Researcher: How does a binder cover the nonpolar parts of a helical surface while accommodating the charged groups beside them? Our target is a bacterial bAvd-like domain-containing protein, and our design is a 70-residue minibinder.

Target: MAQYQHLPIYKTAYDLLVELMNTTKDFPRDFKFSLGEKIQNHVIELLVLIYKANSTKDKKDFICEIINQVQFLDLFLRISFDLKIIPQARYCALIEKTYSIAKQAQGWLKSSFEIEPEPAYAKV

Starting binder: SIARRRFNYFAKKLIAILEKDPKDITKKEIKKAYSYRINLNHISKRDSEFDEEFPKISARFMKVISPLAQ

This is the structural model for those sequences.
């Protein structure tokens, strides 16, 4: 029984990965092996980081890296939208998933410390 | 604050569209609604002040706009 597969953040990230693999598969040739590949690599790394964060006791660094990967995805998705590679409705739906992952990661980061009171940036 | 002022600007614009009768919402307004929501998403992503407000507005957006954009 894989513990990380039950995490809501993993479920959201997996759905995002499937959607992005399908979306980037259809990128125009000029962008497929540059922008498309960067998106694919970053979303794969996102899932790997979720696995690592769940598998270690000292998970703060991995969770910070999850947040960073979401920022990279947001950047490359915005570029894809600005270049008209992905339509506005698709872009809006994709960044809703990156929003959810970011907020869950922020909440996860907060819960990774054990002695301090809940900070003002606590989970949503 | 700067973040609060920017959020309020886009939220007010979006809500004005969402309050219209759906049959009166134009294609131009649908495009604007998507743009306003995108900006609200960017503002809200790293600022916990909007953690309750943005999901509520986003849910209204999805209920009103997404069917019209089909």
């Amino acid at each position: 029984m894989a513990q990380y597969q039950h995490l809501p953040i993993y479920k959201t990230a997996y759905d995002l990965l499937v959607e992005l693999m399908n979306t980037t598969k259809d990128f125009p040739r000029d962008f497929k092996f540059s922008l498309g590949e960067k998106i694919q690599n970053h979303v794969i790394e996102l899932l790997v980081l979720i696995y690592k964060a769940n598998s270690t006791k000292d998970k703060k660094d991995f969770i910070c890296e999850i947040i960073n990967q979401v920022q990279f995805l947001d950047l490359f998705l915005r570029i894809s939208f600005d270049l008209k590679i992905i339509p506005q409705a698709r872009y809006c739906a994709l960044i809703e998933k990156t929003y959810s992952i970011a907020k869950q990661a922020q909440g996860w980061l907060k819960s990774s410390f054990e002695i301090e009171p809940e900070p003002a940036y606590a989970k949503v | 604050s700067i973040a609060r002022r920017r959020f309020n600007y886009f939220a007010k614009k979006l809500i004005a569209i969402l309050e219209k009768d759906p049959k009166d919402i134009t294609k131009k307004e649908i495009k604007k609604a998507y743009s306003y929501r995108i900006n609200l998403n960017h503002i809200s992503k790293r600022d916990s002040e909007f953690d309750e407000e943005f999901p509520k507005i986003s849910a209204r957006f999805m209920k009103v706009i997404s069917p019209l954009a089909q």

Modeller: None of these binders has been made or assayed, so structures and outcomes alike are predictions.

Researcher: The first candidate has tyrosine in place of Lys31 and threonine in place of Ile38, both in binder helix 2. Lys31's backbone hydrogen-bonds to target Gln88, and Ile38 touches target Tyr91, Cys92 and Ile95. Does binding improve?

Modeller: No, predicted binding is on a par, so the start stays. The binder sits differently, with Tyr31 against target Lys60, Cys64, Leu109 and Phe113, and Thr38 against target Gln106.

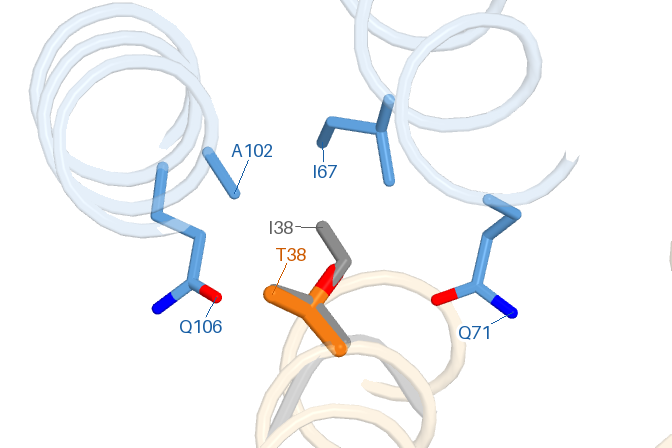
Threonine (orange) in place of Ile38 (gray), with target Ile67, Gln71, Ala102 and Gln106 (blue) and the old binder overlaid on the new pose. The close-ups each come from a single predicted structure, whose polar contacts are dashed; only those that persist from model to model count as bonds in the text.

Researcher: What is threonine in place of Lys31, the neighbor of target Gln88, likely to do alone?

Modeller: Likely diminish binding, with no reliable placement predicted. Threonine could make the same backbone bond, so that contact doesn't explain the loss.

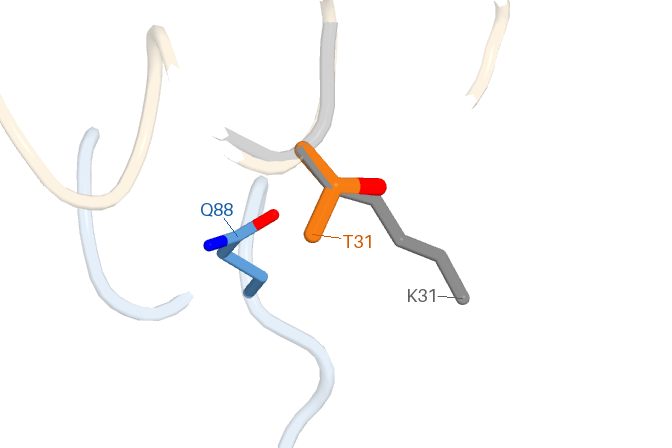
Threonine in place of Lys31, overlaid on the earlier pose beside target Gln88.

Researcher: Binder Tyr34, in helix 2, lies against target Gln88, Ala89 and Cys92. How would you classify glutamate in place of Tyr34?

Modeller: Detrimental to predicted affinity, and the binding geometry becomes uncertain. A flexible, charged side chain probably covers this patch less well than a ring.

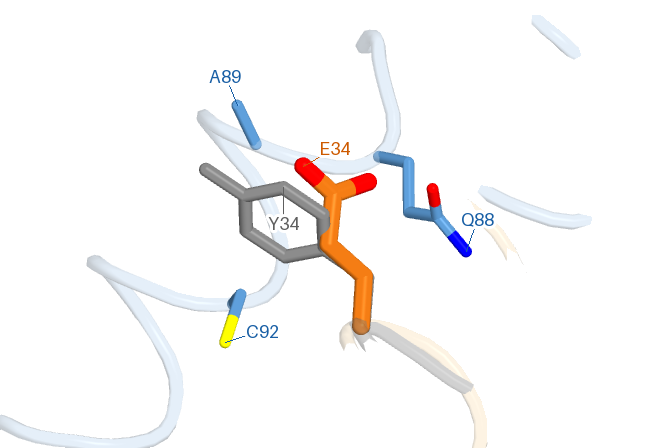
Glutamate in place of Tyr34, overlaid on the earlier pose with target Gln88, Ala89 and Cys92.

Researcher: Binder Met62, in helix 3, has no consistent target contact. Should asparagine in place of Met62 go into affinity maturation?

Modeller: No, it is predicted to undermine binding severely, leaving no dependable pose. Methionine may support the binder's own helix packing, which polar asparagine could disturb.

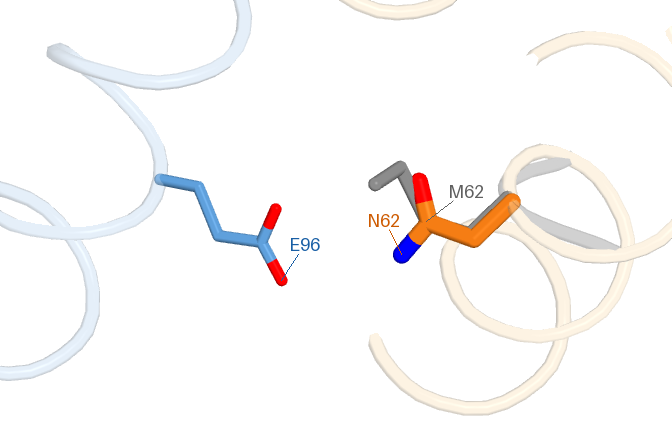
Asparagine in place of Met62, overlaid on the earlier pose with target Glu96.

Researcher: Binder Arg37, in helix 2, touches target Cys92 and Glu96, hydrogen-bonding to the former's backbone and forming a salt bridge with the latter. Does tyrosine in place of Arg37 improve on the start?

Modeller: Yes, predicted binding improves greatly, making this the best design so far. Tyr37 rests on target Cys92 and Ile95. Binder Ile38 and Met62 now reach target Phe81 and Glu96, respectively, while binder Asn41 leaves target Tyr99. Covering nonpolar surface with a ring may be worth more here than the salt bridge.

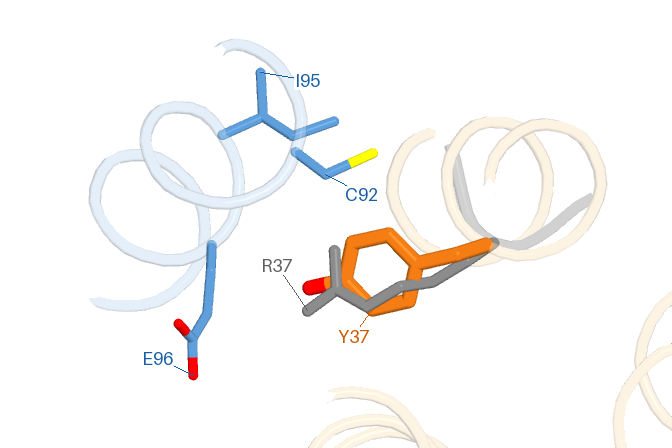
Tyrosine in place of Arg37, with target Cys92, Ile95 and Glu96.

Researcher: Building on that, what are glycine in place of Asp51 and isoleucine in place of Ala69 likely to do? Both lie in binder helix 3, where Asp51 forms a salt bridge with target Lys103 and Ala69 has no regular partner.

Modeller: Likely diminish binding sharply, with no clear pose predicted. Glycine removes the charge pairing and may loosen the helix, but either mutation could be responsible.

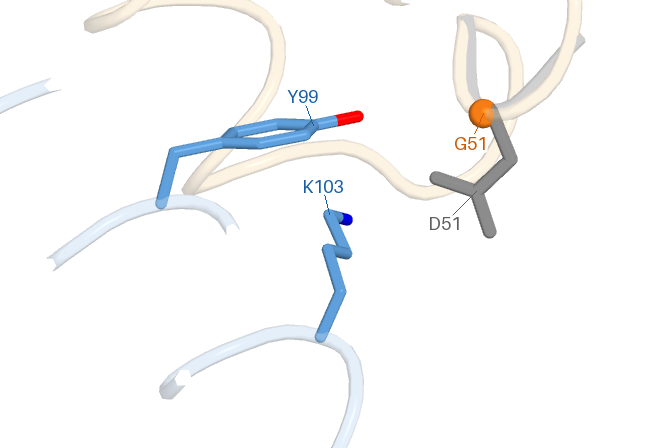
Glycine in place of Asp51, overlaid on the earlier pose with target Tyr99 and Lys103.

Researcher: Classify isoleucine in place of Asn41 with phenylalanine in place of Arg46. Asn41, in binder helix 2, touches target Ile95 and hydrogen-bonds to its backbone. Arg46, in the following loop, makes no lasting target contact.

Modeller: Enhancing, by prediction, so both carry forward. Ile41 meets target Ile95 and Tyr99, and Phe46 meets target Gln71 and Ala102. Binder Tyr37 and His42 gain hydrogen bonds to target Glu96 and Tyr91, respectively, although binder Ile38 leaves target Phe81 and binder Asp51 loses packing against target Lys103. Added hydrophobic burial plausibly helps, but the credit belongs to the pair.

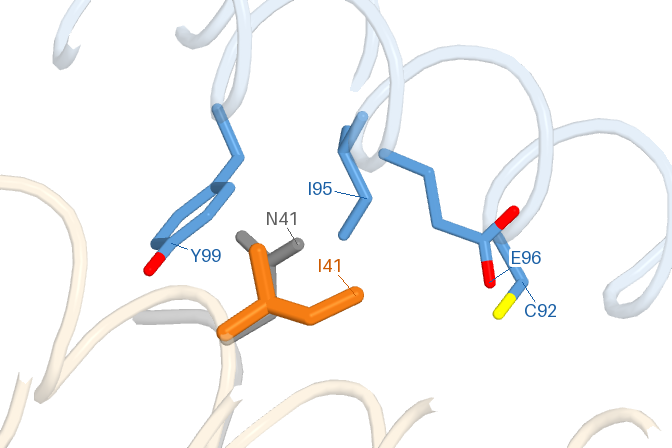
Isoleucine in place of Asn41, with target Cys92, Ile95, Glu96 and Tyr99.

Researcher: Should tryptophan in place of Tyr34 go forward? The tyrosine still covers target Gln88, Ala89 and Cys92.

Modeller: No, modelled binding is much weaker. Tryptophan touches the same residues, so the contacts offer no explanation. Its larger ring may fit less comfortably.

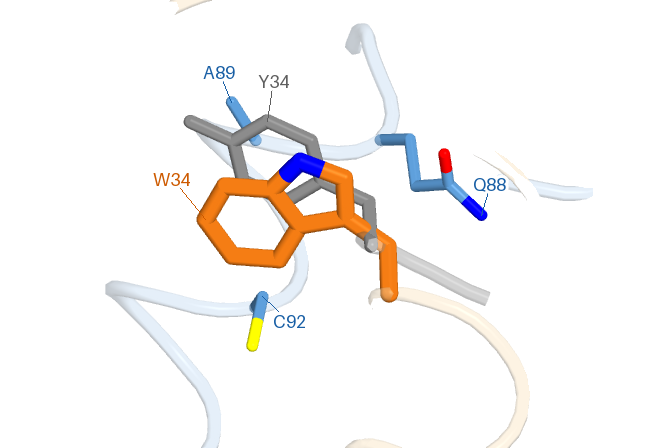
Tryptophan in place of Tyr34, with target Gln88, Ala89 and Cys92.

Researcher: Binder Ile38 contacts target Tyr91, Cys92 and Ile95, and binder Phe46 contacts target Gln71 and Ala102. Does valine in place of Ile38, with tyrosine in place of Phe46, beat the best design so far?

Modeller: No, predicted binding declines, though both positions keep their partners. Valine may fill the space less fully, or the added hydroxyl may be costly to bury.

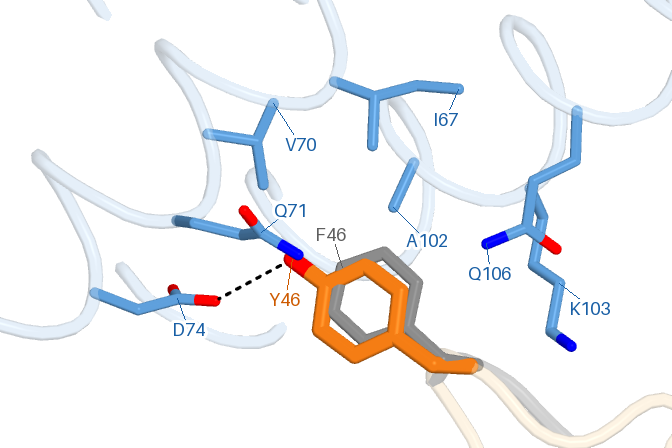
Tyrosine in place of Phe46, with target residues including Ile67, Gln71 and Ala102.

Researcher: What are glutamate in place of Tyr37 and isoleucine in place of Phe54 likely to do? Tyr37 touches target Cys92 and hydrogen-bonds to target Glu96. Phe54, in binder helix 3, leans on target Tyr99.

Modeller: Likely diminish binding greatly, and no trustworthy pose is predicted. Losing both rings and bringing a negative charge near target Glu96 could each contribute.

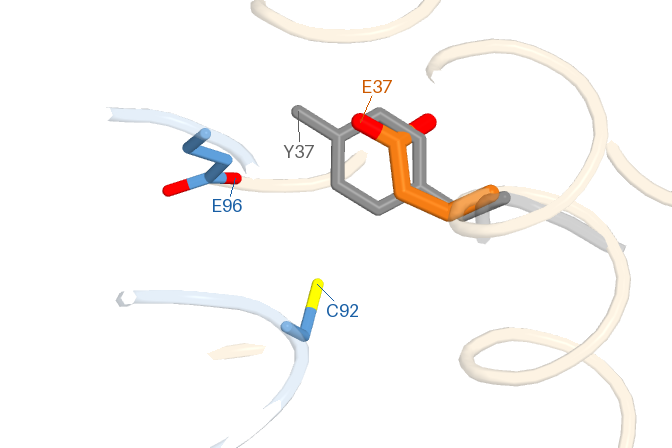
Glutamate in place of Tyr37, overlaid on the earlier pose with target Cys92 and Glu96.

Researcher: Classify proline in place of Tyr34, the ring over target Gln88, Ala89 and Cys92.

Modeller: Strongly detrimental to computed affinity. Proline reaches only target Gln88 and, lacking a backbone amide hydrogen, probably also strains the binder's helix.

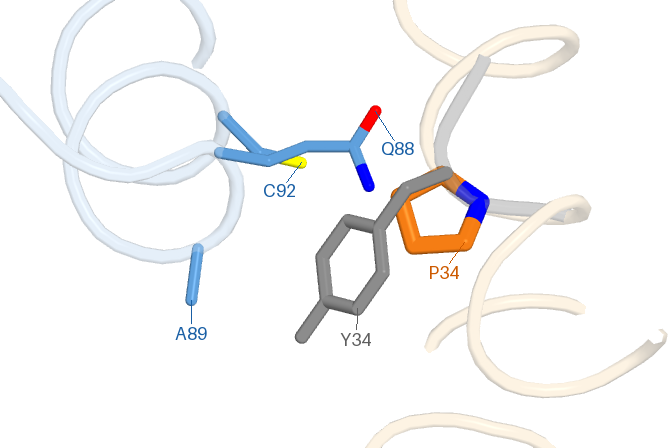
Proline in place of Tyr34, with target Gln88, Ala89 and Cys92.

Researcher: Binder Ser44, late in helix 2, hydrogen-bonds through its backbone to target Lys103. Should leucine in place of Ser44 be adopted?

Modeller: No, it is expected to undermine binding badly. That bond survives and binder Ile41 gains contact with target Glu96, but binder Lys45 loses its backbone bond to target Lys103, and binder Phe46 leaves target Ala102. Leucine's bulk may displace the neighboring residues.

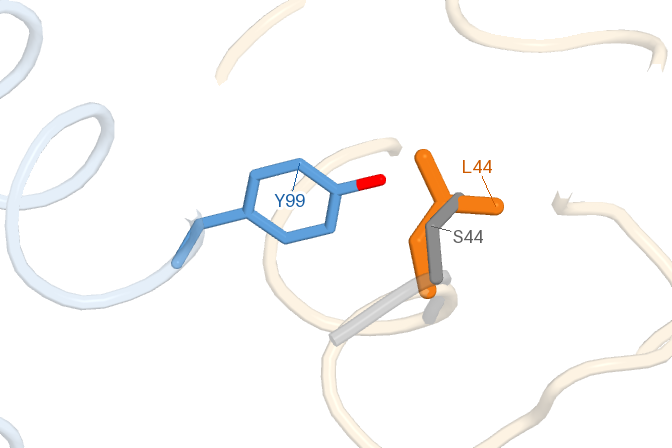
Leucine in place of Ser44, with target Tyr99.

Researcher: Returning to the tyrosine against target Gln88, Ala89 and Cys92, does alanine in place of Tyr34 improve binding?

Modeller: No, predicted binding falls steeply, and alanine touches only target Gln88. Since alanine suits helices, the missing ring is the likelier cause.

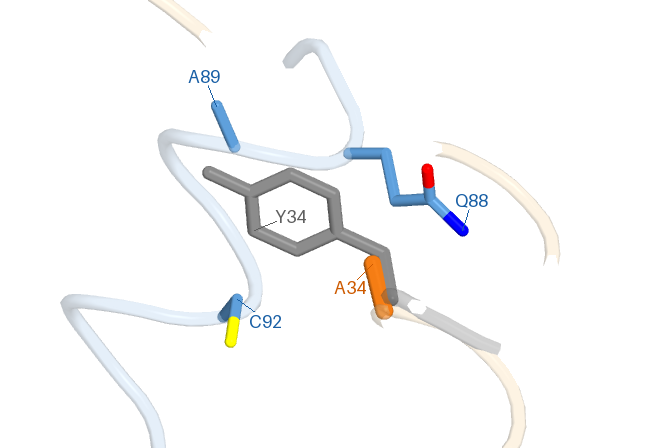
Alanine in place of Tyr34, with target Gln88, Ala89 and Cys92.

Researcher: What is histidine in place of Tyr37, with tyrosine in place of Lys45, likely to do? Tyr37 engages target Cys92 and Glu96. Lys45, ending binder helix 2, touches target Tyr99 and Ala102, pairs with target Asp74, and hydrogen-bonds to target Thr98 and, through its own backbone, target Lys103 and Gln106.

Modeller: Likely diminish binding, according to the prediction. His37 keeps the tyrosine's contacts. Tyr45 trades the salt bridge for a hydrogen bond and loses the bonds to target Thr98 and Gln106. Binder Phe46 leaves target Ala102, while binder Ile41 and Phe61 reach target Glu96 and Cys92, respectively. Either histidine's smaller ring or crowding by Tyr45 might account for the decline.

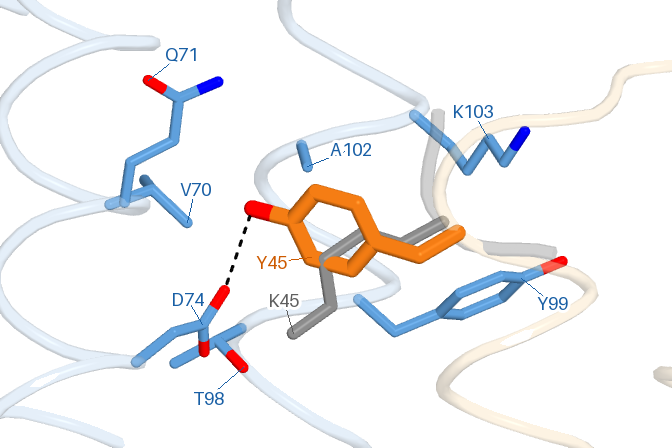
Tyrosine in place of Lys45, with target residues including Asp74, Thr98, Tyr99 and Ala102.

Researcher: Classify leucine in place of Asp47 with lysine in place of Ser66. Asp47, in the binder's loop, only grazes target Lys103, and Ser66, in binder helix 3, has no stable partner.

Modeller: Enhancing for predicted affinity, so both join the best design so far. Leu47's backbone hydrogen-bonds to target Lys103, and Lys66 forms a salt bridge with target Glu96. A better-seated loop, the charge pairing or both could explain the gain.

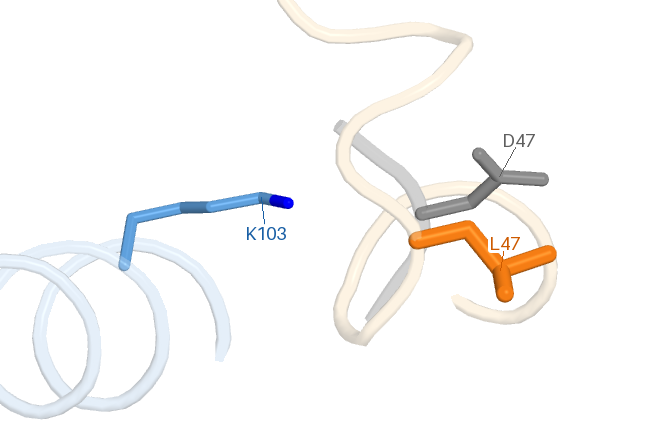
Leucine in place of Asp47, with target Lys103.

Researcher: Should glutamate in place of Lys45 and tyrosine in place of Phe46 go in? Lys45 still bonds to target Asp74 and Thr98, while Phe46 now touches target Ile67, Gln71 and Ala102.

Modeller: Optional; predicted binding seems unaffected, so neither is carried forward. Glu45 loses those side-chain bonds and sits near the like charge of target Asp74, but still touches target Tyr99 and Ala102 and keeps its backbone bonds. Tyr46 meets target Gln71 and Ala102. The contacts don't readily explain this tolerance, though packing and backbone bonds may matter more here than charge.

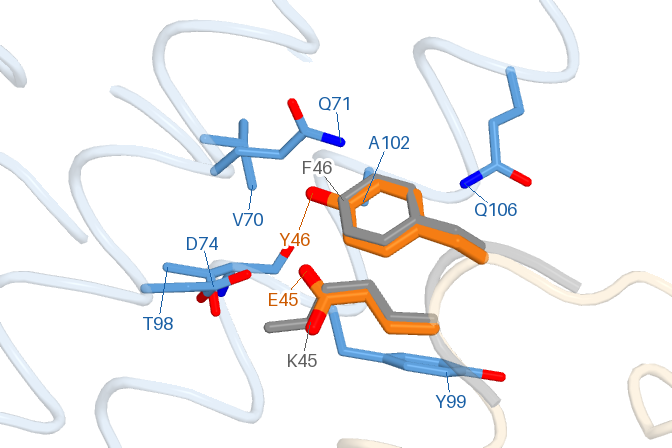
Glutamate in place of Lys45 and tyrosine in place of Phe46, with target residues including Gln71, Asp74, Tyr99 and Ala102.

Researcher: Which candidate ranks highest overall?

Modeller: The binder carrying Tyr37, Ile41, Phe46, Leu47 and Lys66. It is predicted to bind far better than the start, and its interface is modelled with confidence.

Its sequence: SIARRRFNYFAKKLIAILEKDPKDITKKEIKKAYSYYINLIHISKFLSEFDEEFPKISARFMKVIKPLAQ

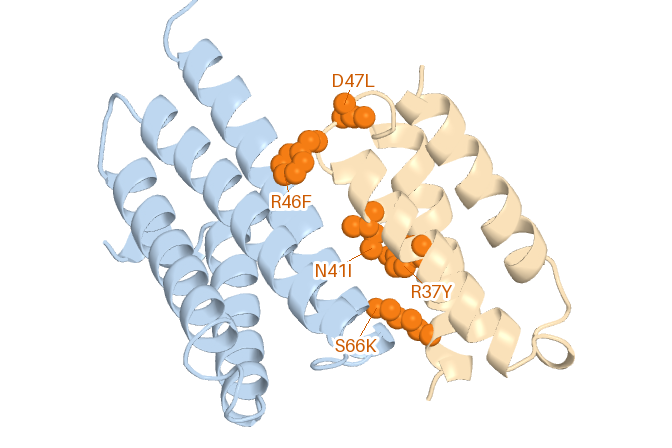
The final complex, with the target pale blue, the binder pale orange and side chains that differ from the start as orange spheres.

Researcher: What does this target want from a binder?

Modeller: The predictions favor an aromatic and aliphatic face on binder helix 2, with Tyr34, Tyr37, Ile38 and Ile41 covering the target from Gln88 to Tyr99. Tyr37 is the only gain traced to a single mutation. They also favor a small side chain at binder position 44, followed by backbone bonds to target Lys103 and Gln106. Binder Phe46, Leu47 and Phe54 appear useful, as do binder Asp51 and Lys66 opposite target Lys103 and Glu96, though this evidence, like that for the isoleucines, comes from paired mutations. Binder Lys45's charge seems dispensable, at least alongside Tyr46.

On the binder, the predictions argue against shrinking, enlarging or charging Tyr34, putting proline there, or adding bulk at Ser44. They also favor keeping Lys31 over threonine and Met62 over asparagine, although neither side chain has an obvious job at the final interface.